# Substitutions in a minibinder against an Algoriphagus receiver domain

The target is a response regulator receiver domain-containing protein from Algoriphagus, and the sequence used may be just one domain of it.

Target sequence: MNKIFLIDDDEDDQLFFKDALELINPLLQCDTAGNGKIALEKLKNNDSLPDLIFLDLNMPVMNGFEFLTEIKNKNHFNKIPIGIFTTSNIIDDIERTKNLGAKFFFTKPSDFKVLCIKLRNLLKEDFTNEDFISIK

Starting minibinder, 72 residues: MSEEIKQAVLLEIFEMRYAVKDKERKSSSEADRAKYRRYLRSLREIQEEVRREPDEDKLIELGMRAIRVVSQ

A model of the two together, with the target as the first chain:
């Protein structure tokens, strides 16, 4: 695992995520996009694909549900594991994103140390299998 | 060592920024949200200074400055 792509419109959440990754493994590369439309453009225009996508649900222009729907049918990108990383913990959101092909649902914790612990454990998982992981 | 102190100060600031962001999200008052956004800006600036700072005494001073921001 070398390259992570975070899709989240909140600049503070982007920085927190990068700060957490720095503590976990400073060699990991992390790119960001502020909405699903920008994320699709970056995927299309970049020669190097990410190994894992972290996707927020609540974004302007193209939200996380719309992004999942869009990327599902794009042969170049539909093999990239995508997980949800969002403030929502609503059962309907978890089931919708699971049905749209998300590999995990990770509710943003309220504590930074908890974020680091849970993110470290999540990055040890093998996303090539059919299992779905819910992280509260 | 100065690298160990730097990492400890950075971790403290990461925790402070994260906690302030949580408070901003939960605030029902625009005045409080604006206050927390100012705290976040100040803490972000201090964090960047910590990353560039080689001196241990100045690193400790920057950490104390971050604490003062969130204690207002």
């Amino acid at each position: 695992m070398n390259k992570i792509f975070l899709i989240d419109d909140d600049e503070d959440d982007q920085l927190f995520f990068k700060d957490a990754l720095e503590l976990i493994n400073p060699l990991l590369q992390c790119d960001t996009a502020g909405n699903g439309k920008i994320a699709l453009e970056k995927l299309k225009n970049n020669d190097s694909l990410p190994d894992l996508i972290f996707l927020d649900l609540n974004m302007p222009v193209m939200n996380g549900f719309e992004f999942l729907t869009e990327i599902k049918n794009k042969n170049h990108f539909n093999k990239i594991p995508i997980g949800i990383f969002t403030t929502s913990n609503i059962i309907d959101d978890i089931e919708r994103t699971k049905n749209l092909g998300a590999k995990f649902f990770f509710t943003k914790p309220s504590d930074f140390k908890v974020l680091c612990i849970k993110l470290r454990n999540l990055l040890k998982e093998d996303f090539t299998n059919e299992d779905f992981i819910s992280i509260k | 060592m100065s690298e160990e102190i730097k990492q400890a100060v950075l971790l403290e600031i990461f925790e402070m920024r994260y906690a302030v962001k949580d408070k901003e999200r939960k605030s029902s008052s625009e005045a409080d949200r604006a206050k927390y956004r100012r705290y976040l800006r100040s803490l972000r600036e201090i964090q960047e200074e910590v990353r560039r700072e080689p001196d241990e005494d100045k690193l400790i001073e920057l950490g104390m400055r971050a604490i003062r921001v969130v204690s207002q």

The site on the target has an acidic stretch (D10, D12, D13, D19, E22), hydrophobic helix residues (L15, F16, L23, F112, L115), and loop residues T87 and K108 to D111, with K113 nearby. The binder meets it mainly through helix 1, with further contacts from helix 2.

All structures and binding outcomes here are computed predictions, and none is measured. Each mutant is made from and compared with the reference, the best design so far, which is initially the starting sequence. Target residues are labelled as such, and all others are the binder's.

## 1. F to R at position 14, R to Q at position 17

Together, these helix 1 substitutions are predicted to weaken binding greatly. F14 lies against target D19, L23 and F112, whereas R14 leaves target L23 and forms a salt bridge with target D19. Q17 still touches target F16 but lacks the arginine's contact with target L15 and bridge to target D19. R51 also loses its bridge to target E22. Moving the positive charge along the helix appears a poor trade, though neither substitution is isolated.

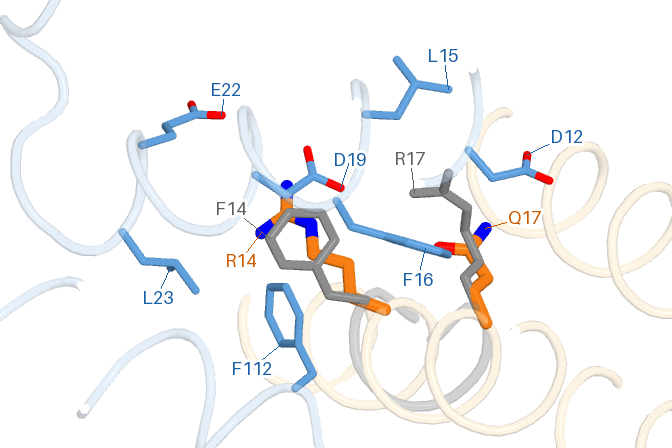
F to R at position 14 and R to Q at position 17, with old side chains gray, new ones orange, and target residues including F16, D19, L23 and F112 blue. These views use one predicted model apiece and draw its polar contacts as dashes; some don't hold up in repeat predictions, and the text doesn't count them.

## 2. Q to R at position 7, R to Y at position 17

With this pair, predicted binding suffers. Y17 has no stable target contact, giving up the bridge to target D19, and R7 only grazes target L23 and P26. The binder shifts, and Y18 hydrogen bonds to the backbone of target L15 and F16 instead of target P109. R17 may help hold helix 1 in register.

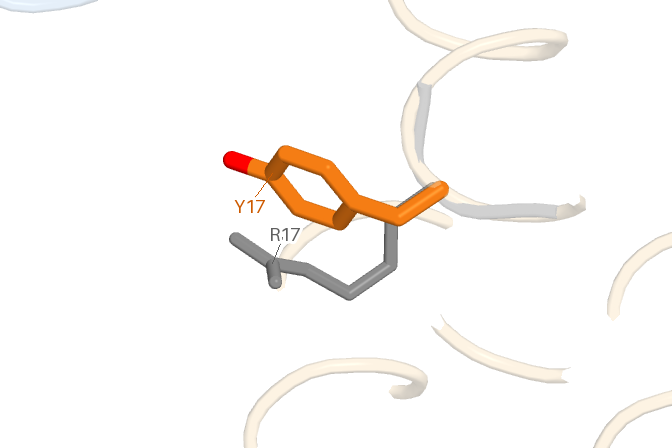
R to Y at position 17, with the old binder laid onto the new pose and no target residue near enough to draw.

## 3. Y to M at position 18, R to Y at position 25

For this mutant, computed binding strength shrinks sharply. Y18, on helix 1, nestles among target F16, P109 to F112 and L115, and hydrogen bonds to the target P109 backbone. M18 loses target P109 and L115 altogether. Y25 exchanges a salt bridge with target D13 for hydrogen bonds to target D10 and D13, and E15 parts from target K113. A less completely filled pocket is one plausible cause.

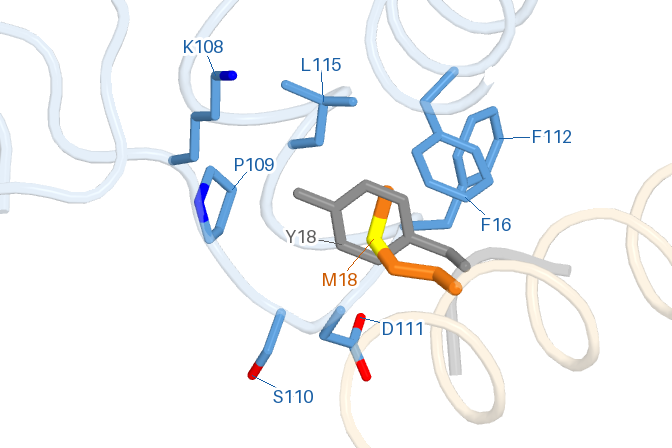
Y to M at position 18, with target F16, P109, F112 and L115.

## 4. F to I at position 14, K to Y at position 21

Under these substitutions, the interface is expected to become much weaker. K21, on helix 1, forms salt bridges with target D10 and D12. Y21 hydrogen bonds to target D10 and D13 but brings no charge, and R25 loses its bridge to target D13. The acidic cluster probably misses these positive partners, although I14, which no longer reaches target L23, may contribute.

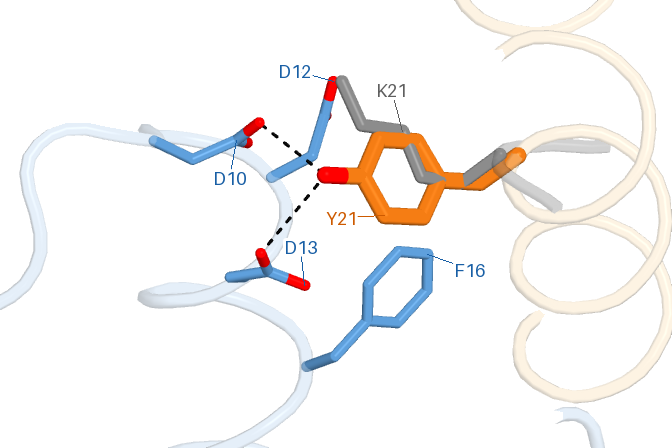
K to Y at position 21, with target D10, D12, D13 and F16.

## 5. E to S at position 15

Predicted affinity decreases steeply following this substitution. E15 rests against target F112 and K113 and pairs with the lysine's charge, while the short serine scarcely reaches either. L11 and E12 pick up contacts with target K113, apparently without compensating, and R44 and Q47 lose contacts with target L15 and D19, respectively. Either length or charge could matter here.

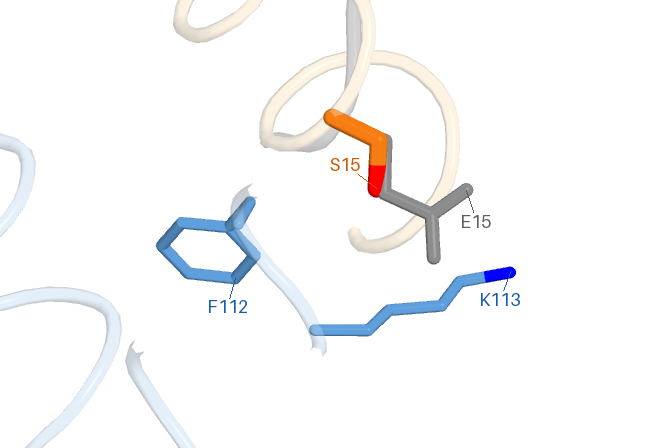
E to S at position 15, with target F112 and K113.

## 6. E to A at position 45

This substitution leaves predicted binding about the same, and it is not carried forward. Neither side chain at this helix 2 position engages the target. The hydrogen bond from Q47 to target D19 disappears, which suggests that it contributes little.

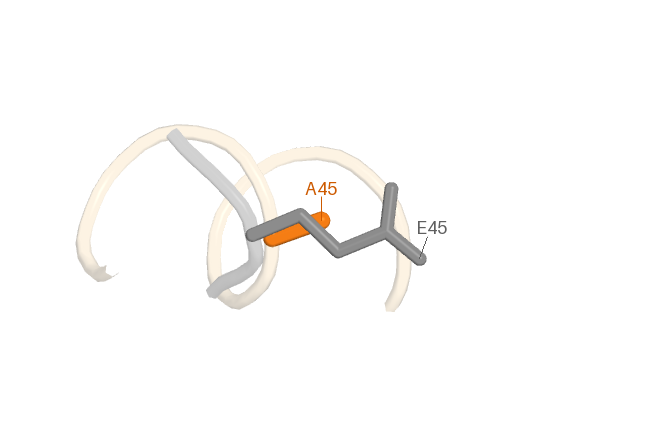
E to A at position 45, with no target residue near enough to draw.

## 7. K to E at position 21

With this charge reversal, modelled binding suffers badly. The mutant cannot be placed reliably on the target, so its contacts are unknown. Repulsion is the likely cause, since a carboxylate replaces the lysine that pairs with target D10 and D12.

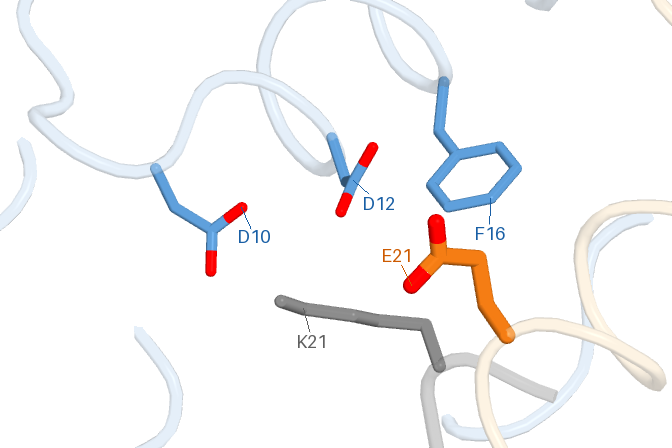
K to E at position 21, with target D10, D12 and F16.

## 8. Y to S at position 18

For the serine mutant, predicted binding strength falls drastically, and no dependable binding arrangement emerges. Serine has a hydroxyl but is presumably too short to reach the target P109 backbone or fill the space between target F16 and F112. This single substitution points to Y18 as an anchor.

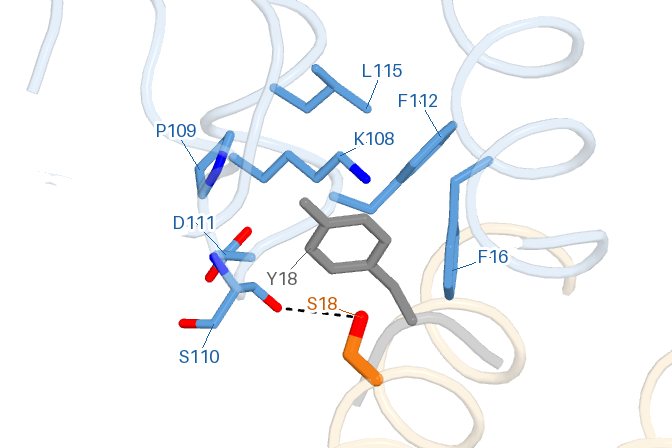
Y to S at position 18, with target F16, P109, F112 and L115.

## 9. Y to F at position 18, R to I at position 44

Under this pair, the modelled interface becomes far weaker. F18 keeps all the tyrosine's packing partners but cannot hydrogen bond to target P109. On helix 2, I44 keeps contact with target L15 but loses the salt bridge to target D12. Since packing survives, the lost polar interactions are the likely cause, in unknown proportions.

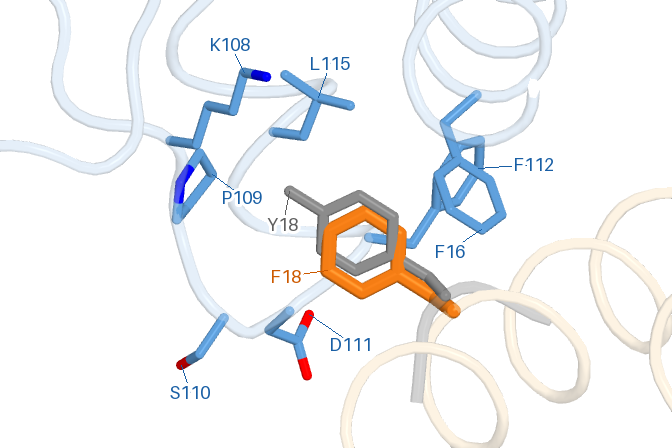
Y to F at position 18, with target F16, P109, F112 and L115.

## 10. F to K at position 14

Computed affinity decreases relative to the reference. K14 touches target D19 and F112 but not target L23, and gains no salt bridge. The links from Q47 to target D19 and from R51 to target E22 also go. A charged group may sit poorly beside the ring of target F112.

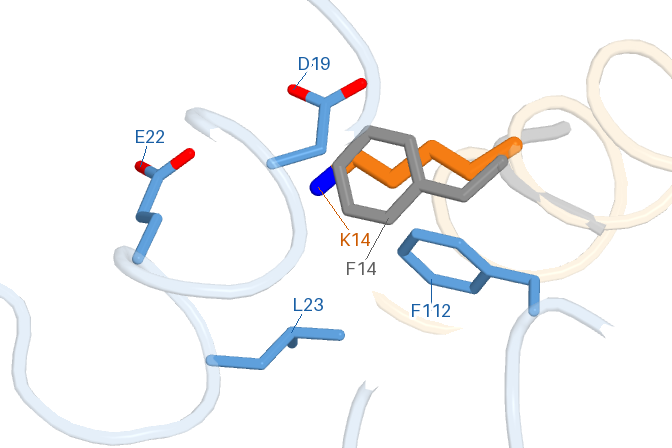
F to K at position 14, with target D19, E22, L23 and F112.

## 11. L to I at position 11, F to K at position 14

These substitutions are predicted to weaken binding. The contact changes of mutant 10 recur, and I11 loses the leucine's contact with target F112. The outcome resembles that of K14 alone, so no added cost is evident at position 11.

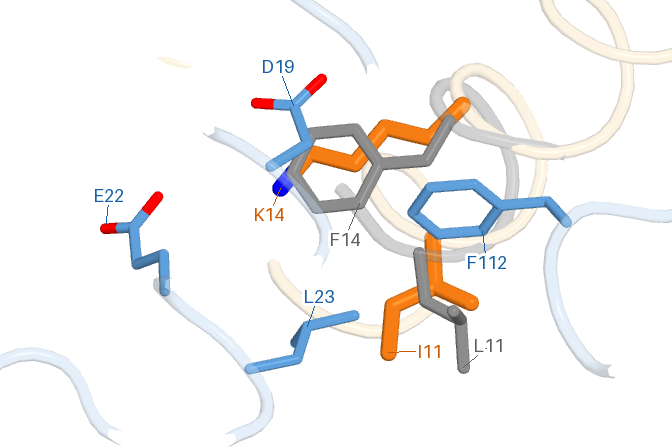
L to I at position 11 and F to K at position 14, with target D19, E22, L23 and F112.

## 12. Y to L at position 18, R to M at position 25

Here predicted binding suffers severely, and the binder's placement is too uncertain to assign contacts. Leucine lacks the ring and hydroxyl of Y18, and methionine cannot replace the salt bridge from R25 to target D13. Hydrophobicity alone seems insufficient at one or both positions.

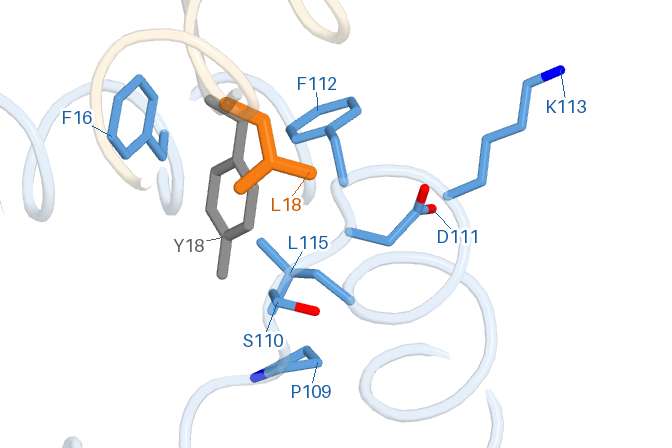
Y to L at position 18, with the mutant laid onto the reference pose beside target F16, P109, F112 and L115.

## 13. F to K at position 14, D to P at position 22

For this mutant, expected binding strength shrinks. K14 again touches target D19 and F112, and P22 gives up the aspartate's contact with target S110. Proline can disrupt a helix, but K14 alone fares similarly, so the loss cannot be assigned to P22.

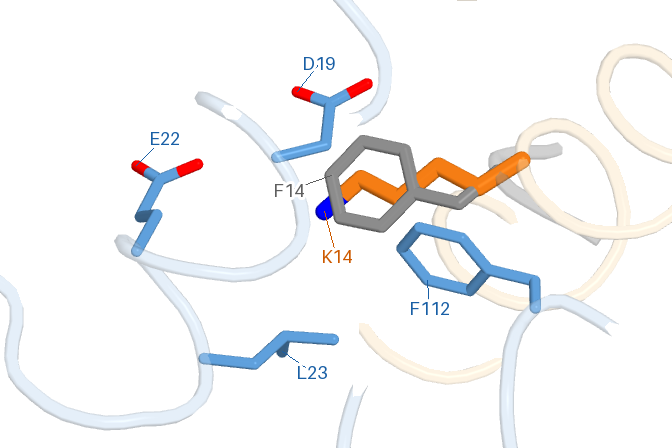
F to K at position 14, with target D19, E22, L23 and F112.

## 14. E to Q at position 15

Under this substitution, the predicted interface becomes neither clearly stronger nor weaker, and the reference keeps E15. Q15 loses the salt bridge but still lies against target F112 and K113. Set beside the serine of mutant 5, this suggests that reach and packing matter more than charge.

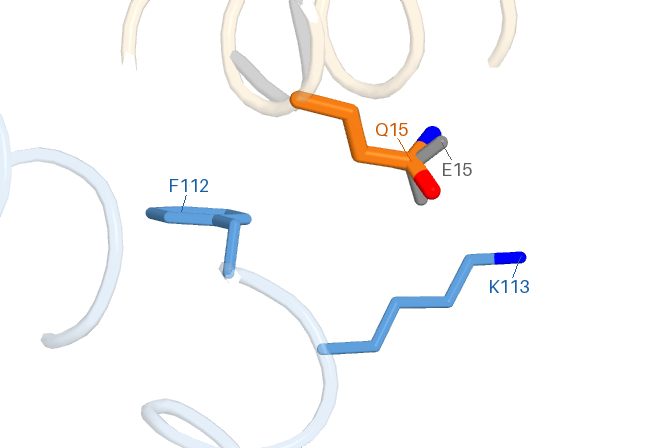
E to Q at position 15, with target F112 and K113.

## 15. F to M at position 14

Predicted affinity increases, and this mutant becomes the reference. M14 touches target D19 and F112 and loses target L23, just as lysine, arginine and isoleucine do, so the contacts alone do not explain the gain. An uncharged, flexible, unbranched chain may fit best against target F112.

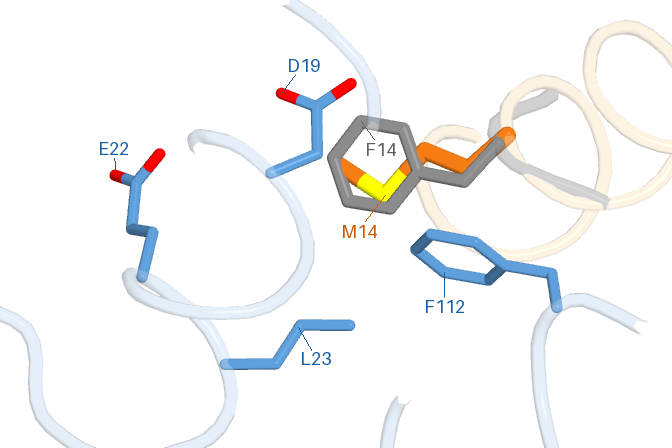
F to M at position 14, with target D19, E22, L23 and F112.

## 16. D to Q at position 22, R to Y at position 44

Added to M14, this pair strengthens predicted binding, and both substitutions enter the reference. D22 only brushes target S110 in the M14 design, whereas the longer Q22 settles against it. R44 in that design already lacks its bridge to target D12, so Y44 sacrifices no ion pair and offers target L15 an aromatic surface. Better packing at either position could account for the gain.

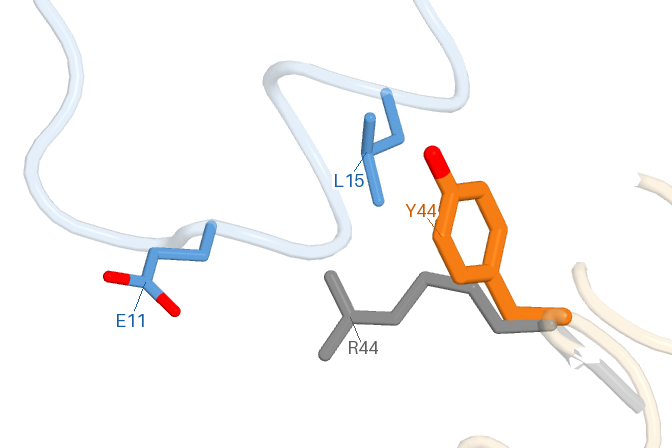
R to Y at position 44, with target E11 and L15.

## 17. Q to R at position 7, R to K at position 51

Computed binding is essentially unaffected, and neither substitution is kept. Position 7 makes no lasting contact before or after. On helix 2, K51 loses the arginine's salt bridges to target D19 and E22 and only skims the former, so these bridges appear dispensable.

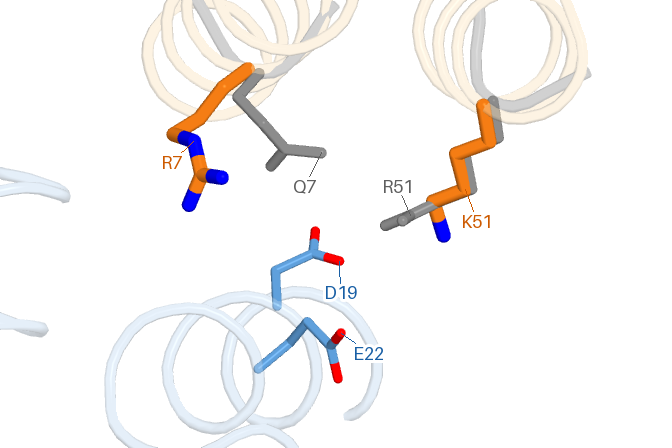
Q to R at position 7 and R to K at position 51, with target D19 and E22.

## 18. Q to R at position 7, E to L at position 12

For this mutant, predicted binding strength persists at about the same level, and the reference stands. Neither helix 1 position holds a target contact with its old or new side chain, which probably explains the tolerance.

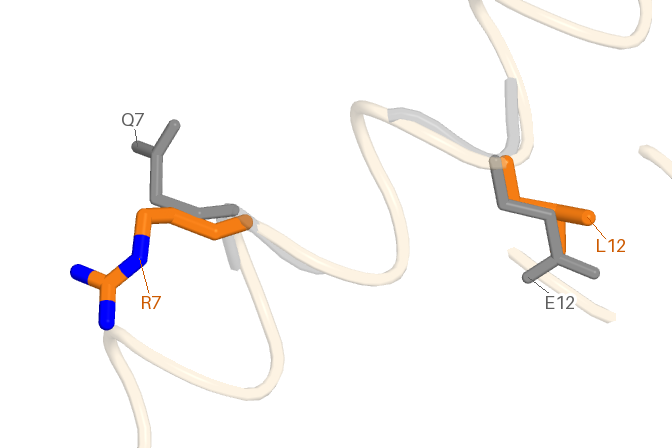
Q to R at position 7 and E to L at position 12, with no target residue near enough to draw.

## The final design

The best design is mutant 16, which carries M14, Q22 and Y44. It is predicted to bind far better than the starting design, and its interface is modelled with confidence.

Final sequence: MSEEIKQAVLLEIMEMRYAVKQKERKSSSEADRAKYRRYLRSLYEIQEEVRREPDEDKLIELGMRAIRVVSQ

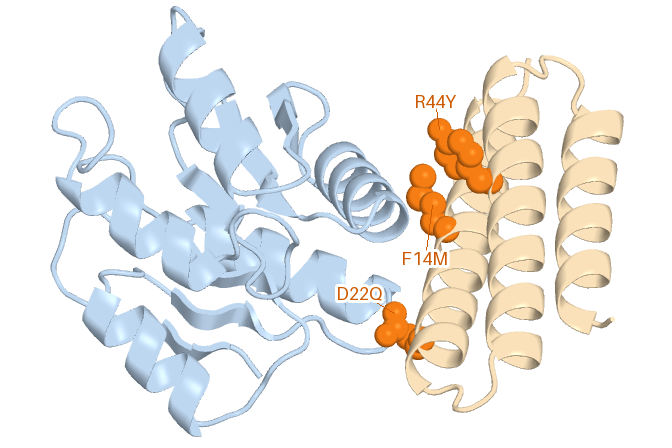
The whole final complex, with the target pale blue, the binder pale orange, and side chains that differ from the start as orange spheres.

## What this target wants from a binder

The predictions favor an interface carried by helix 1, with tyrosine at position 18 packed among target F16, F112 and L115 and hydrogen bonded to the target P109 backbone. They also favor lysine at position 21, facing target D10 and D12. R17 and R25, which pair with target D19 and D13 respectively, look worth keeping, though they are only replaced alongside other substitutions.

Beside target F112, the preference is for methionine at position 14 and a side chain with the reach of glutamate or glutamine at position 15. Q22 and Y44, against target S110 and L15, are favored as a pair. Positions 7, 12, 45 and 51 appear to tolerate the substitutions tried.

The predictions argue against replacing Y18, placing an acid at position 21, shortening position 15 to serine, or putting a positive charge at position 14.